Designing a minibinder against a Rieske domain-containing protein

The target is a Rieske domain-containing protein from a Porphyromonadaceae bacterium.

Target sequence: MGVLPSCDNVNDERIPYAPVYITFATEAEWRLYGTPAASDVRRFIKSEKLPARFPYTAMSETGFGGVMLVCDAMGENRAFDLACPVEVSQQVRIYVPEGEINARCPVCGSTYDIMSGYGHPLSGPAQKDGYWLKTYHVSYTGRPLEYIVVTR

Starting binder, 64 residues: QSEKVRKQYKVNKKLYKQYIKMMSDKKKLKQIKKLYKKAKKAYKKGGSESELRKISKELIEVYQ

The predicted pose of the binder on its target:
């Protein structure tokens, strides 16, 4: 495992608090809607009913701008708020351009490393000011109807 | 080769492409190029997801 990026000027508090609760009831549901393989990326936005046909419940919460679920280069599942920490708007959401491996803000152009597990900025205004993506947690619970859960 | 193996190899390729653009250290560039050649050889010979993931870890470690 390599050395973590410098923690100097880390700021992951720009994204306002919002609850996160996304469940994958079974392994089959995880394979259909989740991120089972390295570099898989999914965006979860309950208000937009994305991903299509994902079985959200009344308890589901997708954070401030939504949740980006990622299987990183190590095969570990990571979750980040979709809101760009530079723009701090629920509607300005990071995405991964086709064929690329980093997340990008469509407004300010900042890029973020989603493959090494930390969501740190790589370029643009976010890199200059040290604005990291807001990270959430992905857990394998062993509980009925909660094969995998994403929480704050 | 399975879909997971193919995706892991594609991760190695994408990490390589990103790192050669961003890295200025000549010694690290040589290491990154060697690691990617290793990934290509392993993939062509039917290498496992585990073998290719190990290379992804090494690429990240050299870059950082």
């Amino acid at each position: 495992m390599g050395v973590l990026p410098s923690c100097d000027n880390v700021n992951d508090e720009r994204i306002p608090y919002a609850p996160v609760y996304i469940t994958f009831a079974t392994e089959a549901e995880w394979r259909l809607y989740g991120t089972p393989a390295a570099s898989d990326v999914r965006r979860f936005i309950k208000s937009e009913k994305l991903p299509a046909r994902f079985p959200y419940t009344a308890m589901s919460e997708t954070g401030f701008g939504g949740v980006m679920l990622v299987c990183d280069a190590m095969g570990e599942n990571r979750a980040f708020d979709l809101a760009c920490p530079v723009e701090v708007s629920q509607q300005v959401r990071i995405y991964v351009p086709e064929g690329e491996i980093n997340a990008r803000c469509p407004v300010c152009g900042s890029t973020y490393d989603i493959m090494s597990g930390y969501g740190h900025p790589l370029s643009g205004p976010a890199q200059k000011d040290g604005y990291w993506l807001k990270t959430y947690h992905v857990s394998y619970t062993g509980r009925p109807l909660e094969y995998i859960v994403v929480t704050r | 080769q399975s879909e997971k193996v193919r995706k892991q190899y594609k991760v190695n390729k994408k990490l390589y492409k990103q790192y050669i653009k961003m890295m200025s250290d000549k010694k690290k560039l040589k290491q990154i190029k060697k690691l990617y050649k290793k990934a290509k050889k392993a993939y062509k010979k039917g290498g496992s997801e585990s073998e290719l993931r190990k290379i992804s870890k090494e690429l990240i470690e050299v870059y950082q």

All structures and binding effects here, however plausible, are computed predictions and not measurements.

What is the expected binding outcome of K7→H + Q18→R? On the binder's first helix, K7 lies against the target's A37 and forms a salt bridge with its D40, while Q18 hydrogen-bonds to its N102. Binding is probably much diminished, so the starting design remains the incumbent. The variant finds no reliable placement. Histidine is short and mostly uncharged, and arginine lacks glutamine's amide, so either edit could break a polar link.

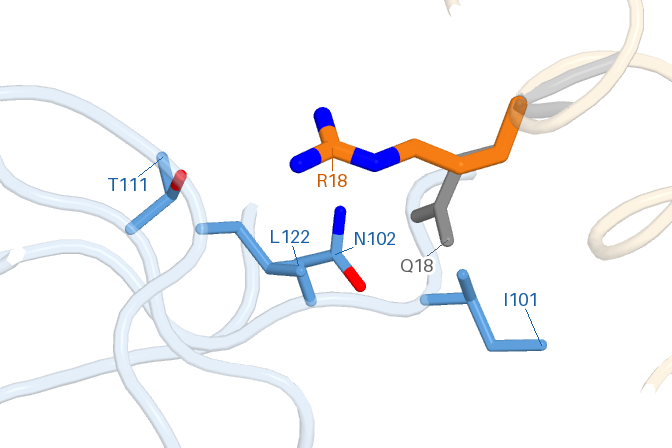
Q18→R laid onto the starting pose near the target's I101, N102 and L122, with the old side chain gray, the new one orange and target residues blue. The close-ups each come from a single predicted structure, whose polar contacts are dashed; a bond that most other predictions lack is treated as absent in the text.

Is the interaction likely to be reinforced by M22→R + E58→Q, at first-helix and third-helix positions with no lasting target contact? Yes, it is likely reinforced, and both edits carry forward. R22 grazes the target's L122, Q58 stays clear, and the binder's S56 now meets the target's A73. Arginine's reach may extend the interface, though the round cannot separate the edits.

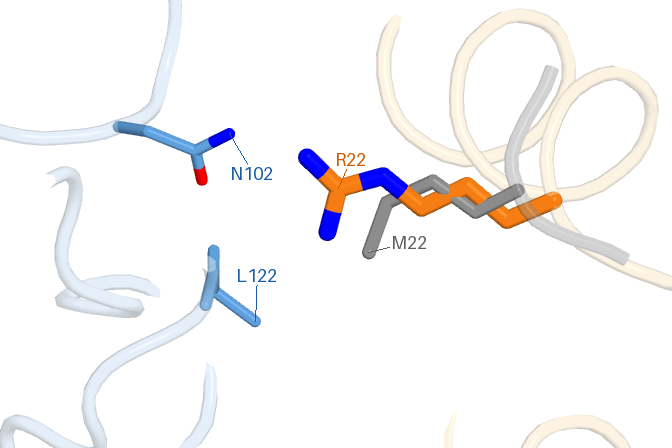
M22→R beside the target's N102 and L122.

Is it correct to say that L15→A + R53→A outperforms the incumbent? The binder's L15 rests on the target's I101, and R53, on the third helix, lies against the target's M74 and G75 and hydrogen-bonds to the M74 backbone. No, it is predicted to underperform badly and is dropped. No convincing complex forms, perhaps because alanine is too small to fill either site.

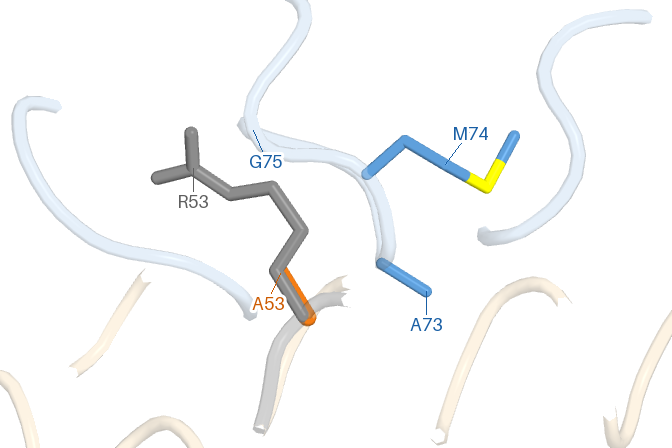
R53→A laid onto the incumbent's pose near the target's A73, M74 and G75.

Suppose L15→R alone were introduced, replacing the leucine that sits on the target's I101. What would happen to binding? It would probably weaken greatly, so leucine stays. The model cannot place this variant with confidence. The likely reason is that a long, charged side chain suits this greasy spot poorly.

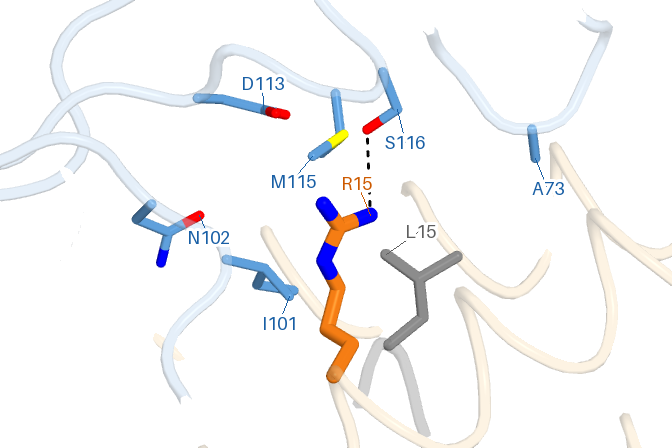
L15→R among the target's A73, I101, M115 and S116.

Would you expect R22→L + Q64→G to destabilise the complex? R22 brushes the target's L122, and Q64, at the binder's tail, brushes its S116. Yes, the complex is likely destabilised, and neither edit is kept. Both light contacts vanish. Leucine may lack the reach and glycine has no side chain, so either loss could matter.

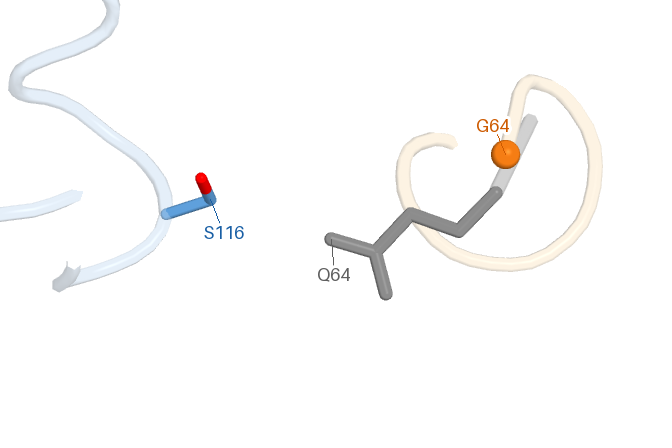
Q64→G next to the target's S116.

What is the expected outcome of K4→N + Q8→N + R53→K + I60→V? On the first helix, K4 touches the target's P36 and Q8 hydrogen-bonds to its A73 backbone. On the third, R53 holds its M74 and G75, and I60 meets its S116. Binding is probably sharply diminished, and the incumbent stands. No dependable pose emerges. Every replacement is shorter, so several contacts may fall out of reach together.

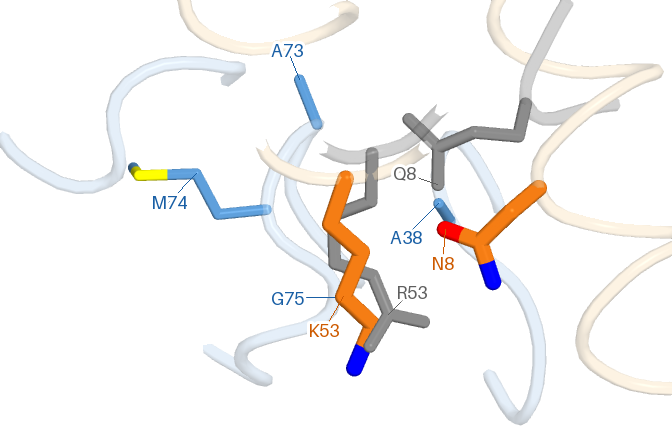
R53→K and Q8→N near the target's A38, A73, M74 and G75.

Is the interaction likely to be reinforced by S56→V, where a third-helix serine lies against the target's A73? Yes, it is likely reinforced, and this becomes the incumbent. V56 still meets A73, presumably offering that alanine a better nonpolar partner. The first helix adjusts too: V11 trades the target's A38 for M115, K14 hydrogen-bonds to the target's G99 backbone and Y19 to its S116, and K7 leaves its A37.

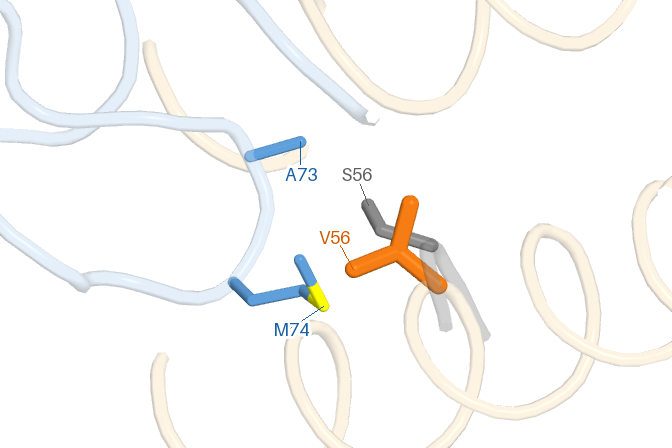
S56→V beside the target's A73 and M74.

Is it correct to say that K10→R + K14→L + Y19→F + R53→Q outperforms the incumbent? The binder's K10 has no regular partner, K14 bonds to the target's G99 backbone and lies on its I101, Y19 bonds to its S116, and R53 covers its M74 and G75. Yes, it is predicted to do better, and all four edits carry forward. R10 skims G99, L14 keeps I101, F19 just reaches S116, and Q53 keeps M74. Leucine against isoleucine may outweigh the lost hydrogen bonds, but no edit can be credited alone.

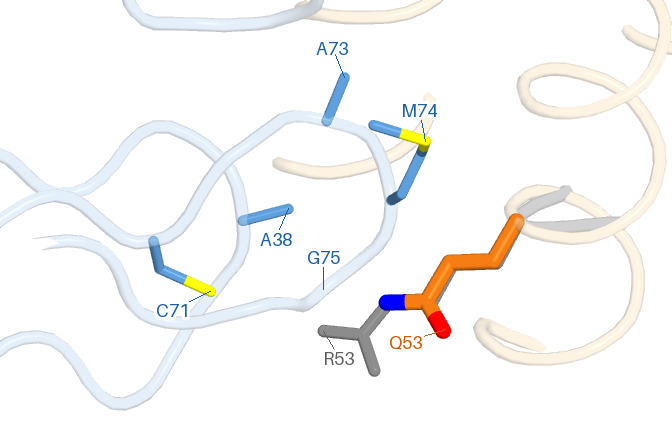
R53→Q near the target's A73, M74 and G75.

Suppose R10→E + L15→F were introduced, where R10 skims the target's G99 and L15 nestles against its I101 and S116. What would happen to binding? It would probably weaken greatly, and the pair is discarded. The binder shifts: E10 touches nothing consistently, F15 moves to the target's A73 and M115, and F19 takes up I101. K7 loses its salt bridge, and V11 exchanges the target's S39 and M115 for A38. The ring may be too bulky, though the charge reversal could contribute.

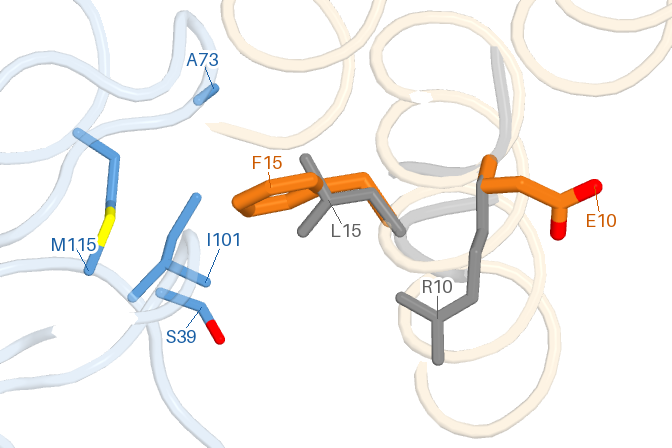
L15→F and R10→E near the target's S39, A73, I101 and M115, with the old binder laid onto the new pose.

Would you expect Q53→M to destabilise the complex, given that the binder's glutamine leans on the target's M74? Yes, it is likely destabilised, so glutamine stays. M53 touches both M74 and G75, yet the wider contact does not help. A polar tip may suit this site better, although the contacts alone do not explain the result.

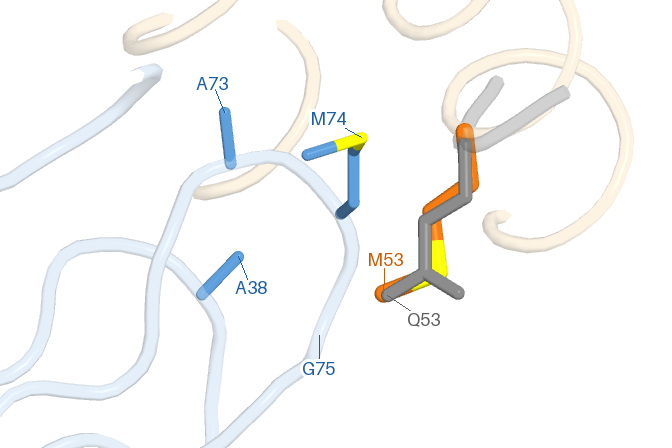
Q53→M near the target's A73, M74 and G75.

What is the expected binding outcome of Y36→F, at a second-helix position that does not engage the target? Binding is probably unchanged, and the edit is not adopted. F36 also stays off the target, which presumably makes the missing hydroxyl unimportant.

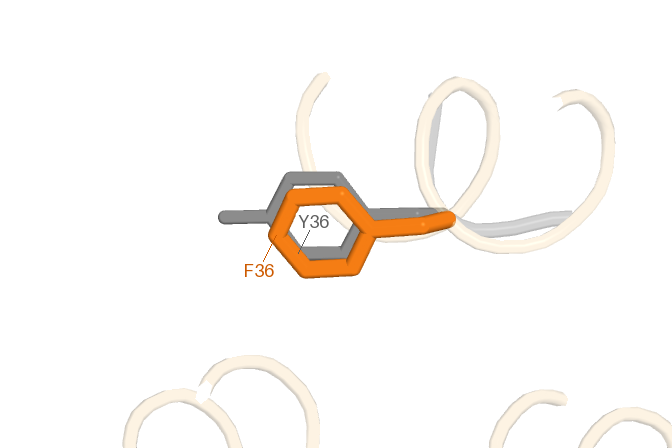
Y36→F, with no target residue close enough to draw.

Is the interaction likely to be reinforced by K26→P, at another second-helix position without a target partner? No, it is likely left as is, and lysine stays. P26 makes no contact, though the binder's K4 picks up the target's A37. Proline often breaks helices, but may be tolerated this near the start of one.

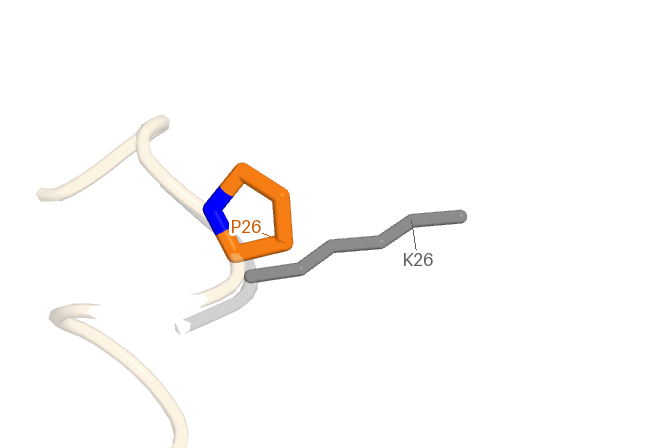
K26→P, with no target residue in range.

Is it correct to say that Q18→K + Q64→L outperforms the incumbent? The binder's Q18 hydrogen-bonds to the target's N102, and Q64 lightly touches its S116. No, it is predicted to fall far short and is set aside. Its placement becomes uncertain. Glutamine can both donate and accept hydrogen bonds whereas lysine only donates, which may matter at N102, though the tail edit could share the blame.

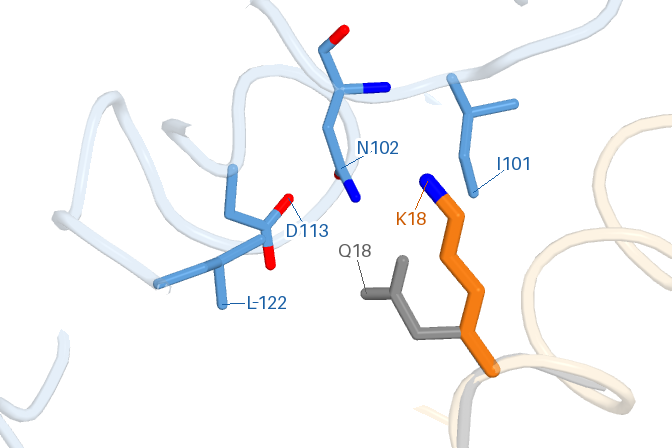
Q18→K laid onto the incumbent's pose near the target's I101, N102, D113 and L122.

Suppose Q31→E were introduced on the second helix, where the glutamine has no target contact. What would happen to binding? Probably little change at all, and the incumbent holds. The new charge seems too remote to matter. The binder's Q64 gains a hydrogen bond to the target's S116 backbone, without evident benefit.

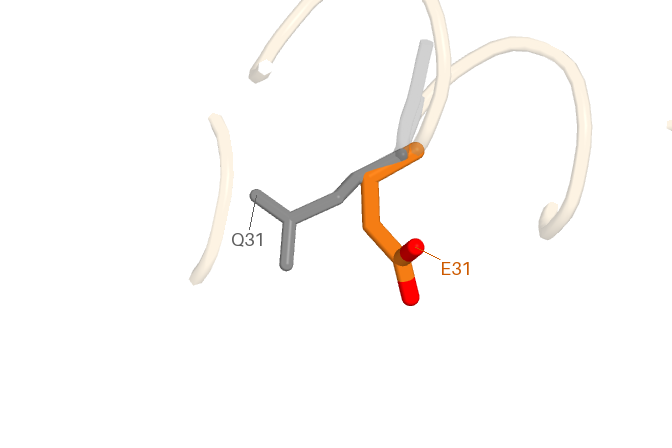
Q31→E, with no target residue near enough to show.

Would you expect K7→L + R10→E + L15→D + I60→Q to destabilise the complex? K7 pairs with the target's D40, R10 grazes its G99, L15 sits on its I101 and S116, and I60 on its M74 and S116. Yes, the complex is likely severely destabilised, and the edits are dropped. No trustworthy pose remains. Removing the salt bridge and making nonpolar contact residues polar or charged could each do harm.

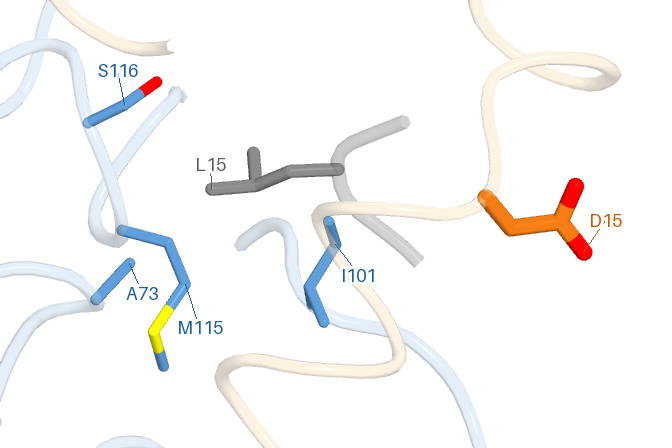
L15→D laid onto the incumbent's pose among the target's A73, I101, M115 and S116.

What is the expected outcome of Q8→F + L15→T + I60→L + Q64→I? The binder's Q8 bonds to the target's A73 backbone, while L15, I60 and, faintly, Q64 meet its S116, with L15 also on I101 and I60 on M74. Binding is probably greatly diminished, so nothing is kept. The variant has no clear docking position. Phenylalanine cannot replace Q8's hydrogen bond and threonine may underfill leucine's place, but the causes cannot be separated.

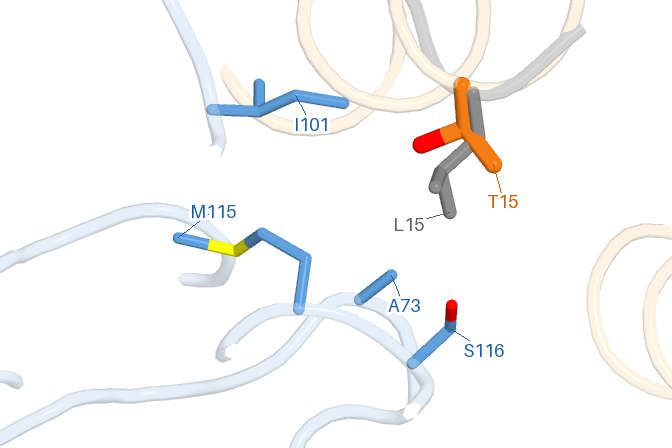
L15→T laid onto the incumbent's pose among the target's A73, I101, M115 and S116.

Is the interaction likely to be reinforced by N12→S + K45→A, on the first and second helices, where neither residue steadily touches the target? No, it is likely undermined, and severely, so the incumbent stays. The model no longer settles on a pose. The contacts do not explain this, and an effect on the binder's own fold is only a guess.

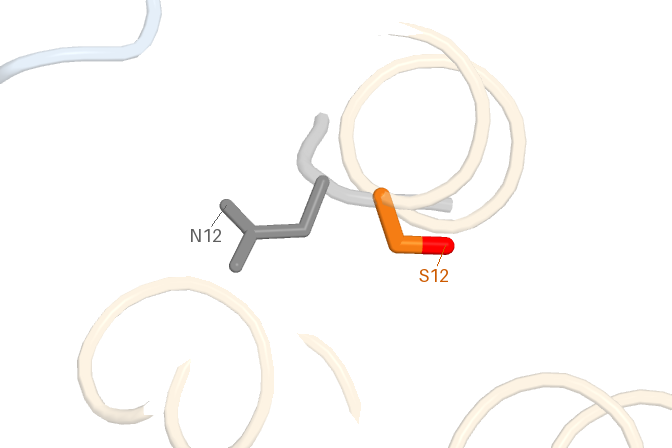
N12→S, with no target residue close enough to draw.

Is it correct to say that Q31→E + S48→T, at second-helix and loop positions without target contacts, outperforms the incumbent? No, predicted performance is on par, and neither edit is adopted. Both new residues stay off the target, and the binder's Q64 again bonds to the target's S116 backbone, apparently to little effect.

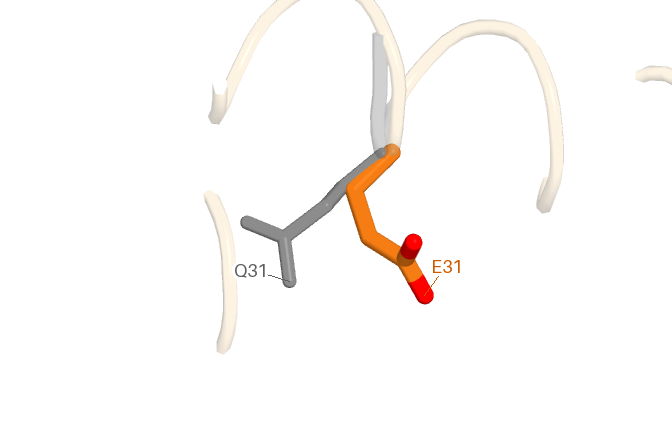
Q31→E, with no target residue in range.

Suppose V56→A were introduced, where the binder's valine presses on the target's A73. What would happen to binding? It would probably weaken, so valine stays. A56 still touches A73, but V11 slips from the target's M115 to A38, and L15 loses its S116. Since serine also trails valine here, branched nonpolar bulk seems to help seat the binder.

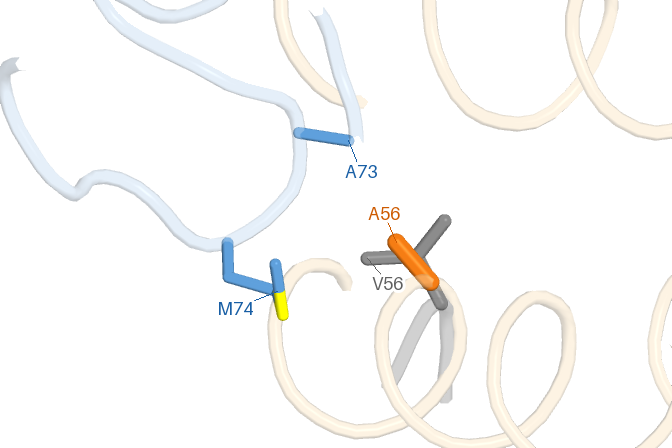
V56→A beside the target's A73 and M74.

The best design comes from the eighth round and carries K10→R + K14→L + Y19→F + M22→R + R53→Q + S56→V + E58→Q. It has a confidently modelled interface and is predicted to bind far better than the start.

Final sequence: QSEKVRKQYRVNKLLYKQFIKRMSDKKKLKQIKKLYKKAKKAYKKGGSESELQKIVKQLIEVYQ

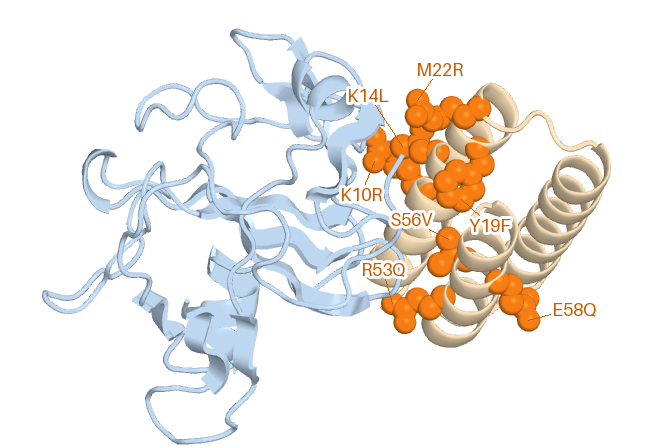
The final complex, with the target pale blue, the binder pale orange and side chains that differ from the start as orange spheres.

The predictions favor a nonpolar centre supplied by the binder's first and third helices. V11 lies on the target's S39, A73 and M115, L14 and L15 on its I101, V56 on its A73, and Q53, K57 and I60 around its M74. Single edits give the firmest evidence, favoring leucine over arginine at 15, valine over serine or alanine at 56, and glutamine over methionine at 53.

Around that centre, the predictions favor keeping the polar links: the binder's positively charged K7 with the target's D40, the amides of Q8 and Q18 with the target's A73 backbone and N102, and the long R22, which in the final model lies against the target's L122 and hydrogen-bonds to its backbone. These were edited only in combination, so their individual worth is less certain.

The changes to avoid, by these predictions, are charged, smaller or aromatic replacements for L15, shrinking V56, and shortening several contact residues at once. Edits away from the interface mostly change little, though N12→S + K45→A shows that they are not always harmless.